# An antibody Fv against a helical face of a fungal zinc-binding domain protein

The binder covered a helical surface, with exposed hydrophobic side chains next to arginines, on the reverse transcriptase zinc-binding domain-containing protein of Gymnopus androsaceus JB14. All structures and effects on binding here are a prediction model's presumably reasonable guesses, and none was measured.

Target sequence: MGKRQTSLIVQLRSGHISLNLHLHRIHKSDTPHCPHCSLQGRRIPESVKHFILECPAYNVERFWLRGKVGRDANSLKALLAKEKMMKALVAYVDRTKRLRNIFGDAPPN

Starting Fv: VH: EVQLQQSGAELVRAGSSVKMSCKASGYTFTRGPINWVKQRPGQGLEWIGYIFPYYDFIKYNEKFKGKTTLTVDKSSSTAYMQLRSLTSEDSAVYFCARVDLGQVYDGMPYWGQGTTLTVSS VL: DIQMTQTTSSLSASLGDRVTISCRASQDISSYLNWYQQKPDGTVKLLIYYSSKLQSGVPSRFSGSGSGTDYSLTISNLEQEDIATYFCQQDYSPPLTFGGGTKLEIK

Here is the predicted structure of the unmutated complex.
Amino acid sequence: MGKRQTSLIVQLRSGHISLNLHLHRIHKSDTPHCPHCSLQGRRIPESVKHFILECPAYNVERFWLRGKVGRDANSLKALLAKEKMMKALVAYVDRTKRLRNIFGDAPPN
Amino acid sequence: EVQLQQSGAELVRAGSSVKMSCKASGYTFTRGPINWVKQRPGQGLEWIGYIFPYYDFIKYNEKFKGKTTLTVDKSSSTAYMQLRSLTSEDSAVYFCARVDLGQVYDGMPYWGQGTTLTVSS
Amino acid sequence: DIQMTQTTSSLSASLGDRVTISCRASQDISSYLNWYQQKPDGTVKLLIYYSSKLQSGVPSRFSGSGSGTDYSLTISNLEQEDIATYFCQQDYSPPLTFGGGTKLEIK
């Protein structure tokens, strides 16, 4: 993995990544909630766990990830610990477009 | 109503190829992966693979990778399975079945009626 | 590959009975186990997913249980329409694999 991809994995492990739960903690977002779930009337924190494992906005991307790594796609620990899984996880993040300009991007909308 | 309508029974000669269809309705076709399952007479069910039209992504059971080709036509909401180099071992009922992506835990809730393939020598 | 074993290939029971069909995986599948019903006419229906979750539209007399390698399907108050073959299936790891089936007949 390159430096950009390794940085993404480090950010996902720490939760210090441009998702609303983190951005709210550092006063860069008015809400800690997932924007997609909020549009459905659900007040769900946009944590790393929610983004990778739970958010229904990414069901198609998550199913693709399950095709790559099997049900280890449901284990955040496995996805963040094993090199093969981490490559697939980086591809998942790219496919979601949620963090499309990871290193130069403004805070999420 | 989600429906999967499969093509009719096929009688084909050994050594030839066959292509069967699974026409989907009642949902957004590209967001519903289509599995294919083989059932030989008096035997259990054997997973062939799936095609995910959203990504044009295919996952094969290794046993079938050289035997089968899975494709879709998005404009007609139809999935296809082609079997080549047919032998008597390919005589079976073939099902298509759809995954429901609405939940993390999601067996295959929607099945076609099956297509019977008979391979003659 | 994960092998799924249903040691009972055929089972006879009376209307109103409670029956249990067993399924064993060759390794821990973490409850990623589904149950399907195939009627004599060949139609296939999902009954139970993730070991114990009842699929929409399935009568509540069907239930699933188990964890790790050992799973079961229970049918309470057996009805005539329950004449079918029942398959377990794991979706923990590809290739997806099915048990050999248990054929249920009414005495």

Binder residues carry H: or L: for the heavy or light chain, and target residues have no prefix. Numbering is sequential along each chain, not by an antibody scheme.

## The V60 and F63 patch and its borders

Following Y to V at position H:50, L to K at H:101 and D to Y at H:106, predicted binding was far worse than for the starting design. H:Y50 and H:L101 had rested against F63, while H:D106 formed salt bridges with R66 and R71. The mutant could not be placed reliably, perhaps because it gave up hydrophobic cover and charge pairing together.

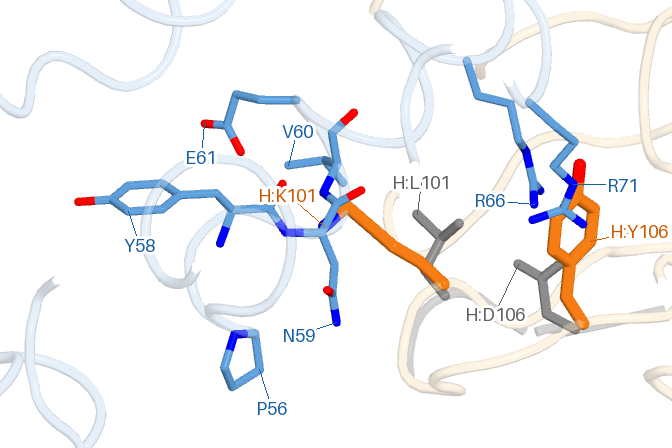
D to Y at H:106 and L to K at H:101, overlaid on the earlier pose near N59, V60, R66 and R71, with old side chains gray, new ones orange and target residues blue. The close-ups each come from a single predicted structure, whose polar contacts are dashed; some don't hold up in repeat predictions, and the text doesn't count them.

For binding to the target, Y to L at position H:55 with V to D at H:104 was predicted to be strongly detrimental. The H:Y55 ring had lain against V60, W64 and R95, whereas H:V104 only grazed the target. No dependable pose emerged, so the lost ring is only a suspect.

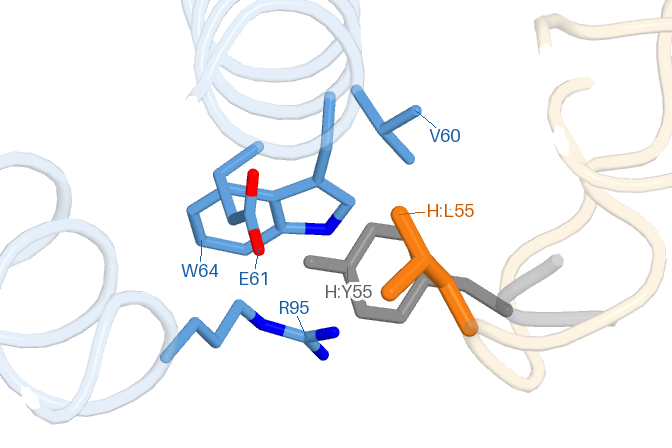
Y to L at H:55, beside V60, E61, W64 and R95.

Our model suggested that R to T at position H:31 with Y to R at H:50 greatly hindered recognition. The old residues had contacted V60 and F63, respectively. The new arrangement was uncertain, but a charged side chain may substitute poorly for a ring beside F63.

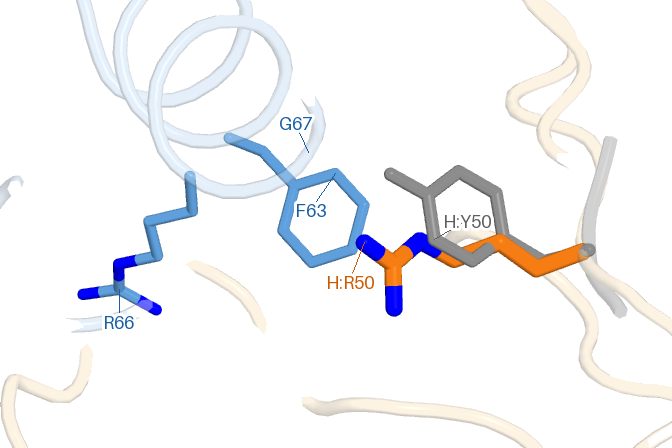
Y to R at H:50, near F63, R66 and G67.

Once F to D at position H:52 and V to K at H:104 were introduced, the Fv became a tighter predicted binder and the best design so far. H:F52 had covered V60 and F63, but H:D52 only brushed F63 and W64, and H:104 remained peripheral. These contacts did not explain the gain.

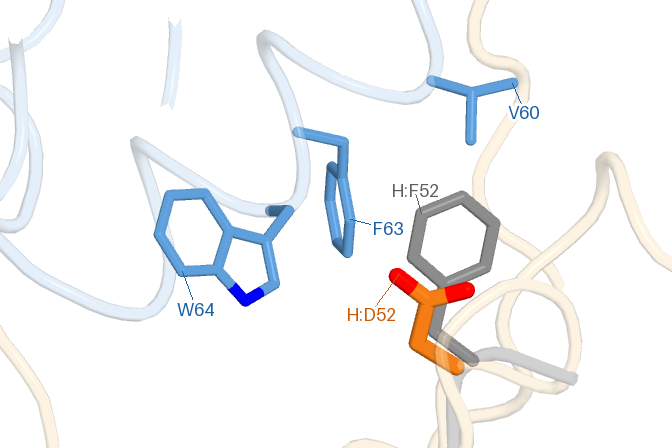
F to D at H:52, with V60, F63 and W64.

## The rim at G67, R71 and N74

With F to Q at position H:57 and Q to P at H:103, the binder appeared to bind more tightly in the model, and both changes were kept. H:Q57 sat more lightly on W64, G67 and K68 than the ring had, while H:P103 made a new contact with E54. H:K59 gained a hydrogen bond to the G67 backbone and the H:K104 backbone gained one to R71, although H:D106 lost its salt bridge to R71. Proline may have steadied the heavy chain's CDR3 loop.

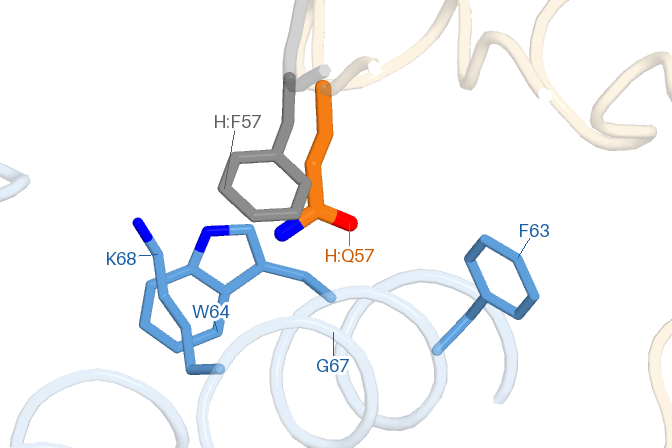
F to Q at H:57, near F63, W64, G67 and K68.

Following G to T at position H:102 and Y to D at L:32, the target was expected to be bound far worse than by the best design so far. H:G102 had scarcely reached N59, but L:Y32 had leaned on R71 and hydrogen-bonded to N74. With no trustworthy pose, one can only infer that an acid might not replace a ring here, even beside arginine.

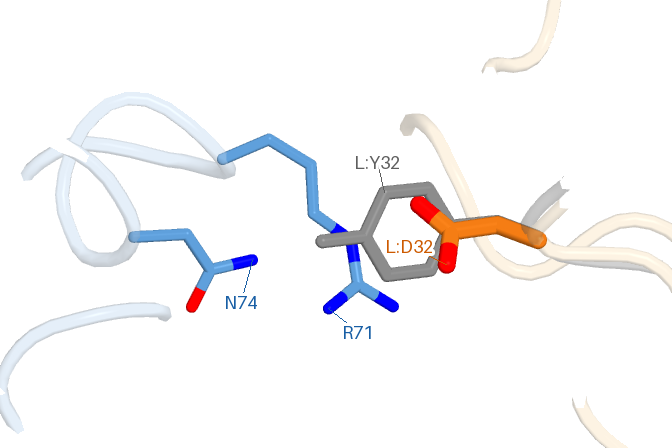
Y to D at L:32, overlaid on the earlier pose beside R71 and N74.

## Heavy-chain loops along E54 to W64

For predicted binding, R to K at position H:31, D to L at H:52 and Y to N at L:92 were together beneficial, and they were carried forward. H:D52 had by then settled against F63, but leucine reached V60, F63 and W64, a plausible match for that nonpolar patch. H:K31 preserved the contact with V60, while L:N92 gave up most of the tyrosine's contact with R71.

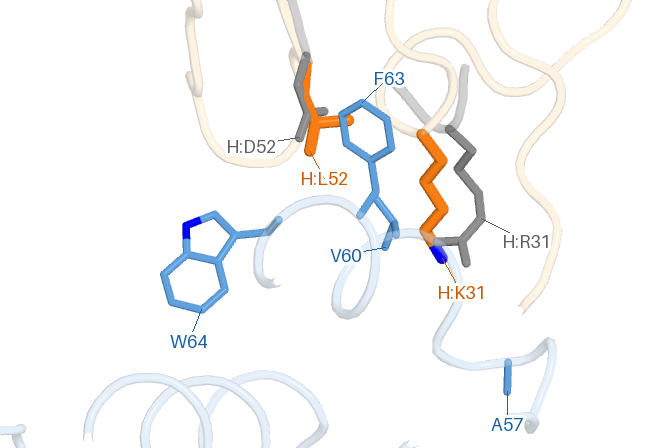
D to L at H:52 and R to K at H:31, near V60, F63 and W64.

Our model suggested that K to R at position H:31, G to S at H:102 and P to G at H:103 hardly affected recognition, and they were not kept. Either basic residue lay against V60, and H:102 still skimmed N59. The packing on E54 disappeared, possibly offset by new contacts of H:V99 and H:D106 with F63 and a hydrogen bond from H:Y55 to E61.

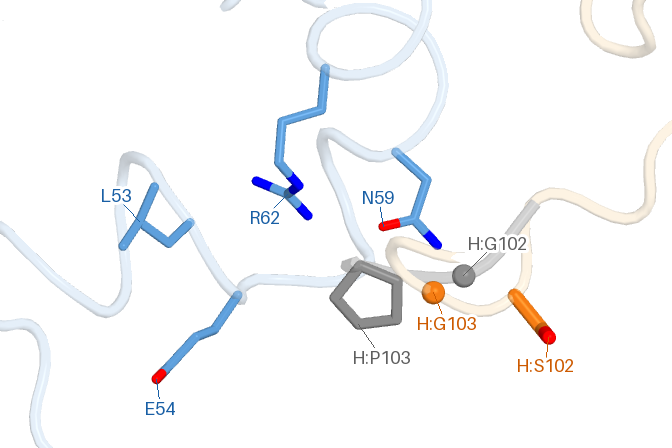
P to G at H:103 and G to S at H:102, near L53, E54, N59 and R62.

Once Y to W at position H:55 and K to T at H:59 were introduced, the Fv became a weaker binder in the model. Tryptophan still covered E61, W64 and R95, and hydrogen-bonded to the V60 backbone. The shorter H:T59 lost the bond to G67, while H:L52 lost its packing on W64 and H:Q57 a hydrogen bond to that residue's backbone. The larger ring may have displaced its neighbors.

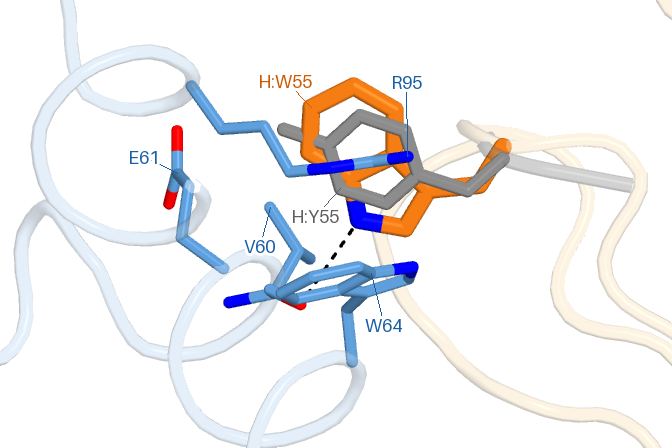
Y to W at H:55, among V60, E61, W64 and R95.

## Around F63, R66 and R71

With Y to M at position H:55, K to R at H:104 and D to N at H:106, the modelled binder appeared to bind far less tightly. Methionine kept the tyrosine's partners and H:104 stayed marginal. Neutral H:N106 lay against F63 without the salt bridge to R66, L:D91 lost its bonds to R71, and H:Y54 left V60. Weakened charge pairing was a likely contributor.

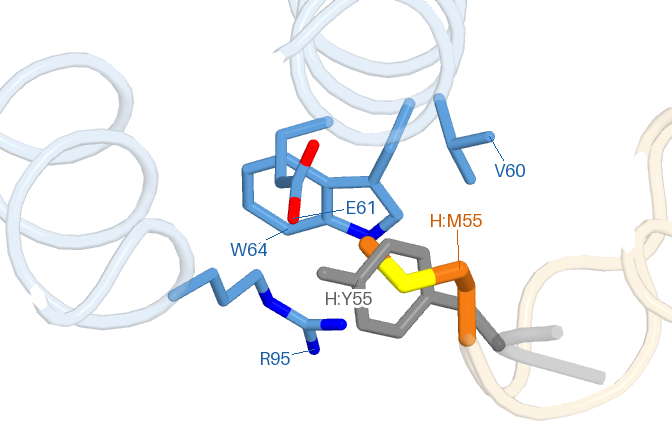
Y to M at H:55, with V60, E61, W64 and R95.

Following G to Y at position H:32 and G to D at H:102, the target was predicted to be bound about as well as by the best design so far, which stayed in place. H:32 remained out of contact, and H:D102 only brushed N59 and R66. Gains, including a salt bridge from H:D106 to R71, may have balanced losses such as H:K31 leaving V60 and H:L52 leaving F63.

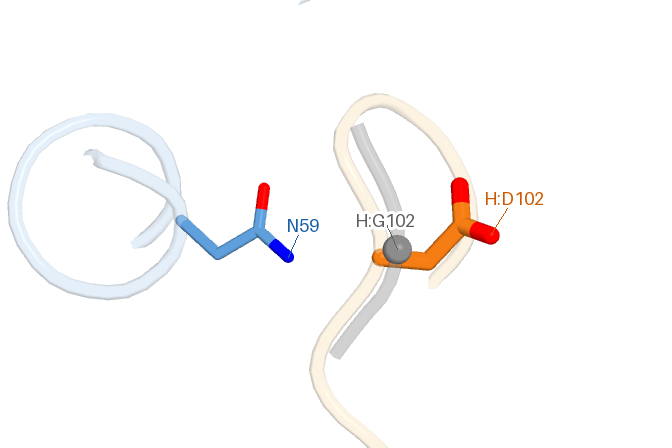
G to D at H:102, beside N59.

For binding, Y to K at position H:50 with D to I at L:91 was computed to be severely detrimental. Lysine still reached F63, but isoleucine lost both the salt bridge and the backbone hydrogen bond that L:D91 had made with R71. H:K59 also lost its bond to G67. This again suggested that the arginines need acidic partners, although the missing ring may have mattered too.

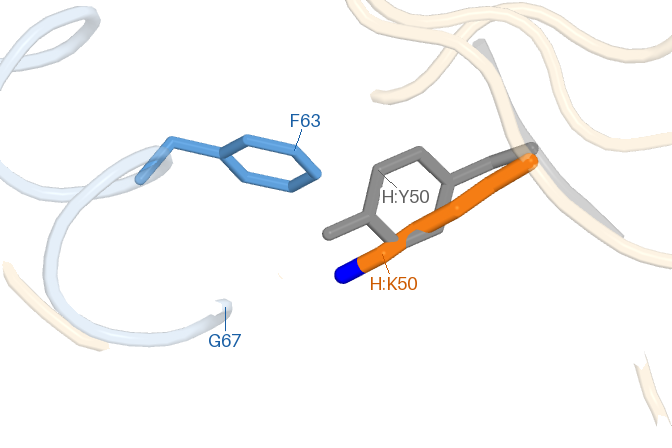
Y to K at H:50, near F63 and G67.

## The CDR3 loops and the N59 edge

Our model suggested that D to I at position H:100, G to D at H:102 and S to K at L:93 enhanced recognition, making this mutant the best design so far. Neither H:100 nor L:93 held a steady contact before or after, and H:D102 merely grazed N59 and R66. H:L101 lost its packing on N59, V60 and F63, while H:V99 and H:D106 met F63 and H:K104 met N74. The benefit may have come indirectly, from a reseated loop.

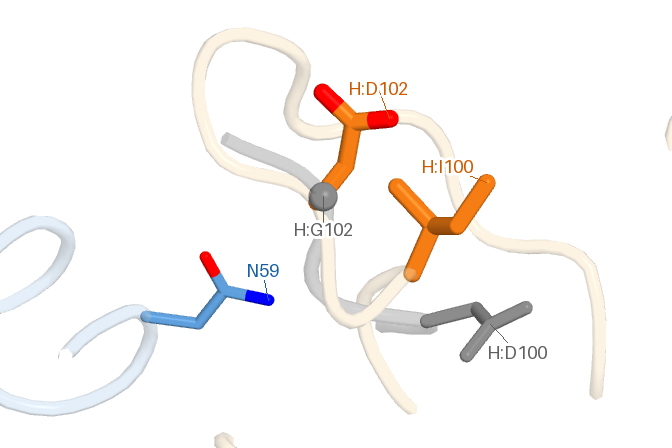
G to D at H:102 and D to I at H:100, with N59.

Once D to T at position H:102, P to Y at H:103 and Y to K at L:32 were introduced, the Fv became a weaker predicted binder. H:102 stayed peripheral, and H:Y103 kept E54 while its backbone hydrogen bond moved from R66 to N59. L:K32 lost the tyrosine's hold on R71 and N74, and H:K104 loosened from the same pair. A positive charge near R71 was plausibly unwelcome.

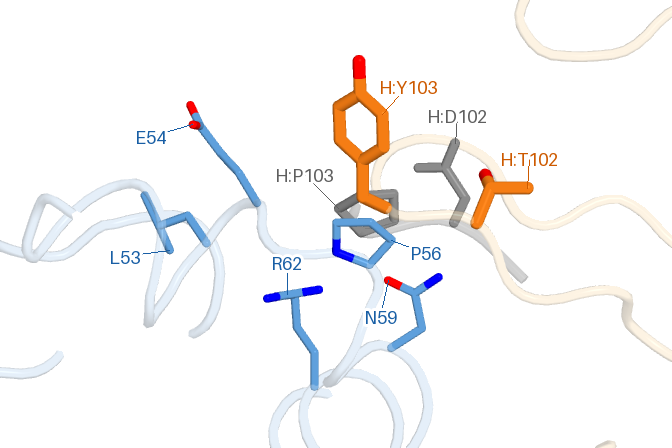
P to Y at H:103 and D to T at H:102, near E54, N59 and R62.

With G to Y at position H:32 and L to W at L:96, the binder appeared to bind about as tightly in the model, and neither change was kept. Neither position engaged the target before or after. H:Y55 gained a hydrogen bond to E61 as H:L52 slipped off F63.

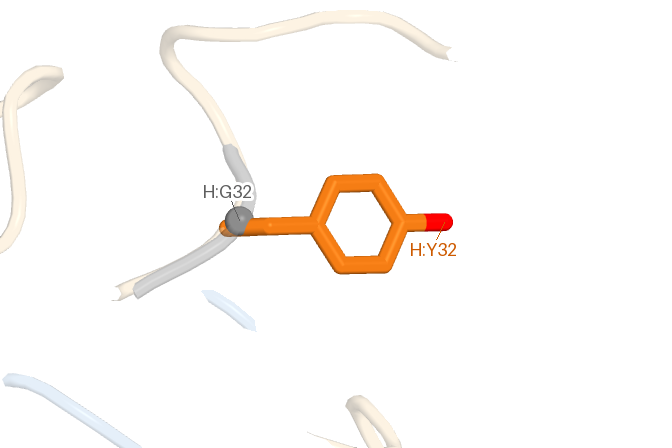
G to Y at H:32, with no target residue close enough to draw.

Following P to A at position H:53, L to P at H:101 and P to G at H:109, expected binding was about the same, and the mutant was set aside. H:101 only skimmed N59 with either side chain, and the other two positions made no steady contact. A new backbone hydrogen bond between H:P103 and R62 brought no evident gain.

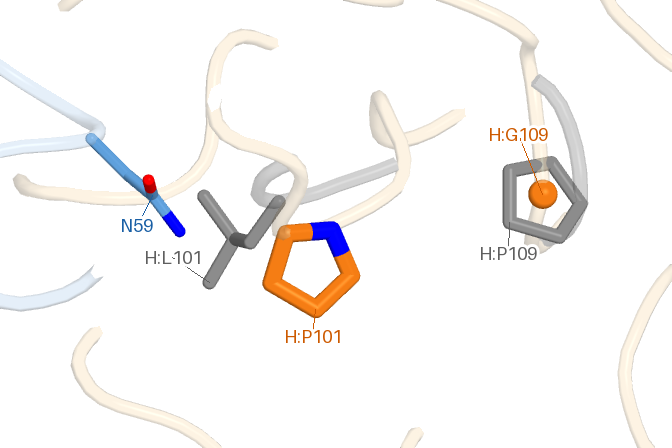
L to P at H:101 and P to G at H:109, with N59.

## The whole interface

The best design overall was the mutant that added H:I100, H:D102 and L:K93 to the retained H:K31, H:L52, H:Q57, H:P103, H:K104 and L:N92. It had a confidently modelled interface and was predicted to bind far better than the start.

Final Fv: VH: EVQLQQSGAELVRAGSSVKMSCKASGYTFTKGPINWVKQRPGQGLEWIGYILPYYDQIKYNEKFKGKTTLTVDKSSSTAYMQLRSLTSEDSAVYFCARVILDPKYDGMPYWGQGTTLTVSS VL: DIQMTQTTSSLSASLGDRVTISCRASQDISSYLNWYQQKPDGTVKLLIYYSSKLQSGVPSRFSGSGSGTDYSLTISNLEQEDIATYFCQQDNKPPLTFGGGTKLEIK

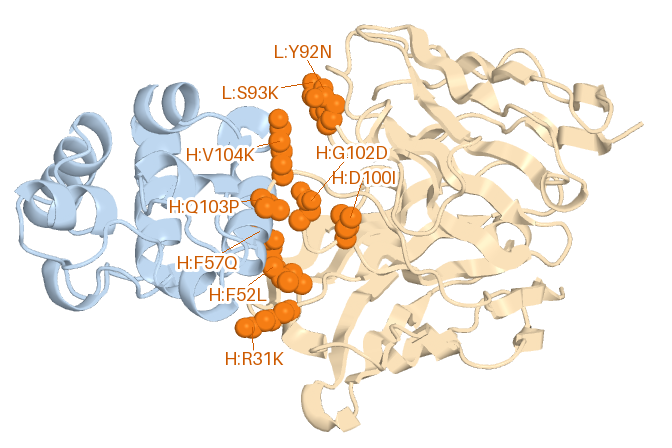
The final complex, with the target pale blue, the binder pale orange and side chains that differ from the start as orange spheres.

The predictions favored nonpolar cover for V60, F63 and W64: tyrosines at H:50, H:54 and H:55, and compact hydrophobic side chains at H:33, H:52 and H:99. At the rim, they favored long polar residues, H:Q57 and H:K59, that reached the target backbone. They also favored aspartates at H:106 and L:91 facing R66 and R71, with the L:Y32 ring against R71 and N74.

The changes to avoid were those that removed either acid or replaced H:Y50, H:Y55 or L:Y32. Every such mutant was predicted to bind worse, though each carried other changes, so no single effect was isolated. Positions with little target contact, such as H:32, H:53 and L:96, appeared tolerant but offered no clear predicted gain.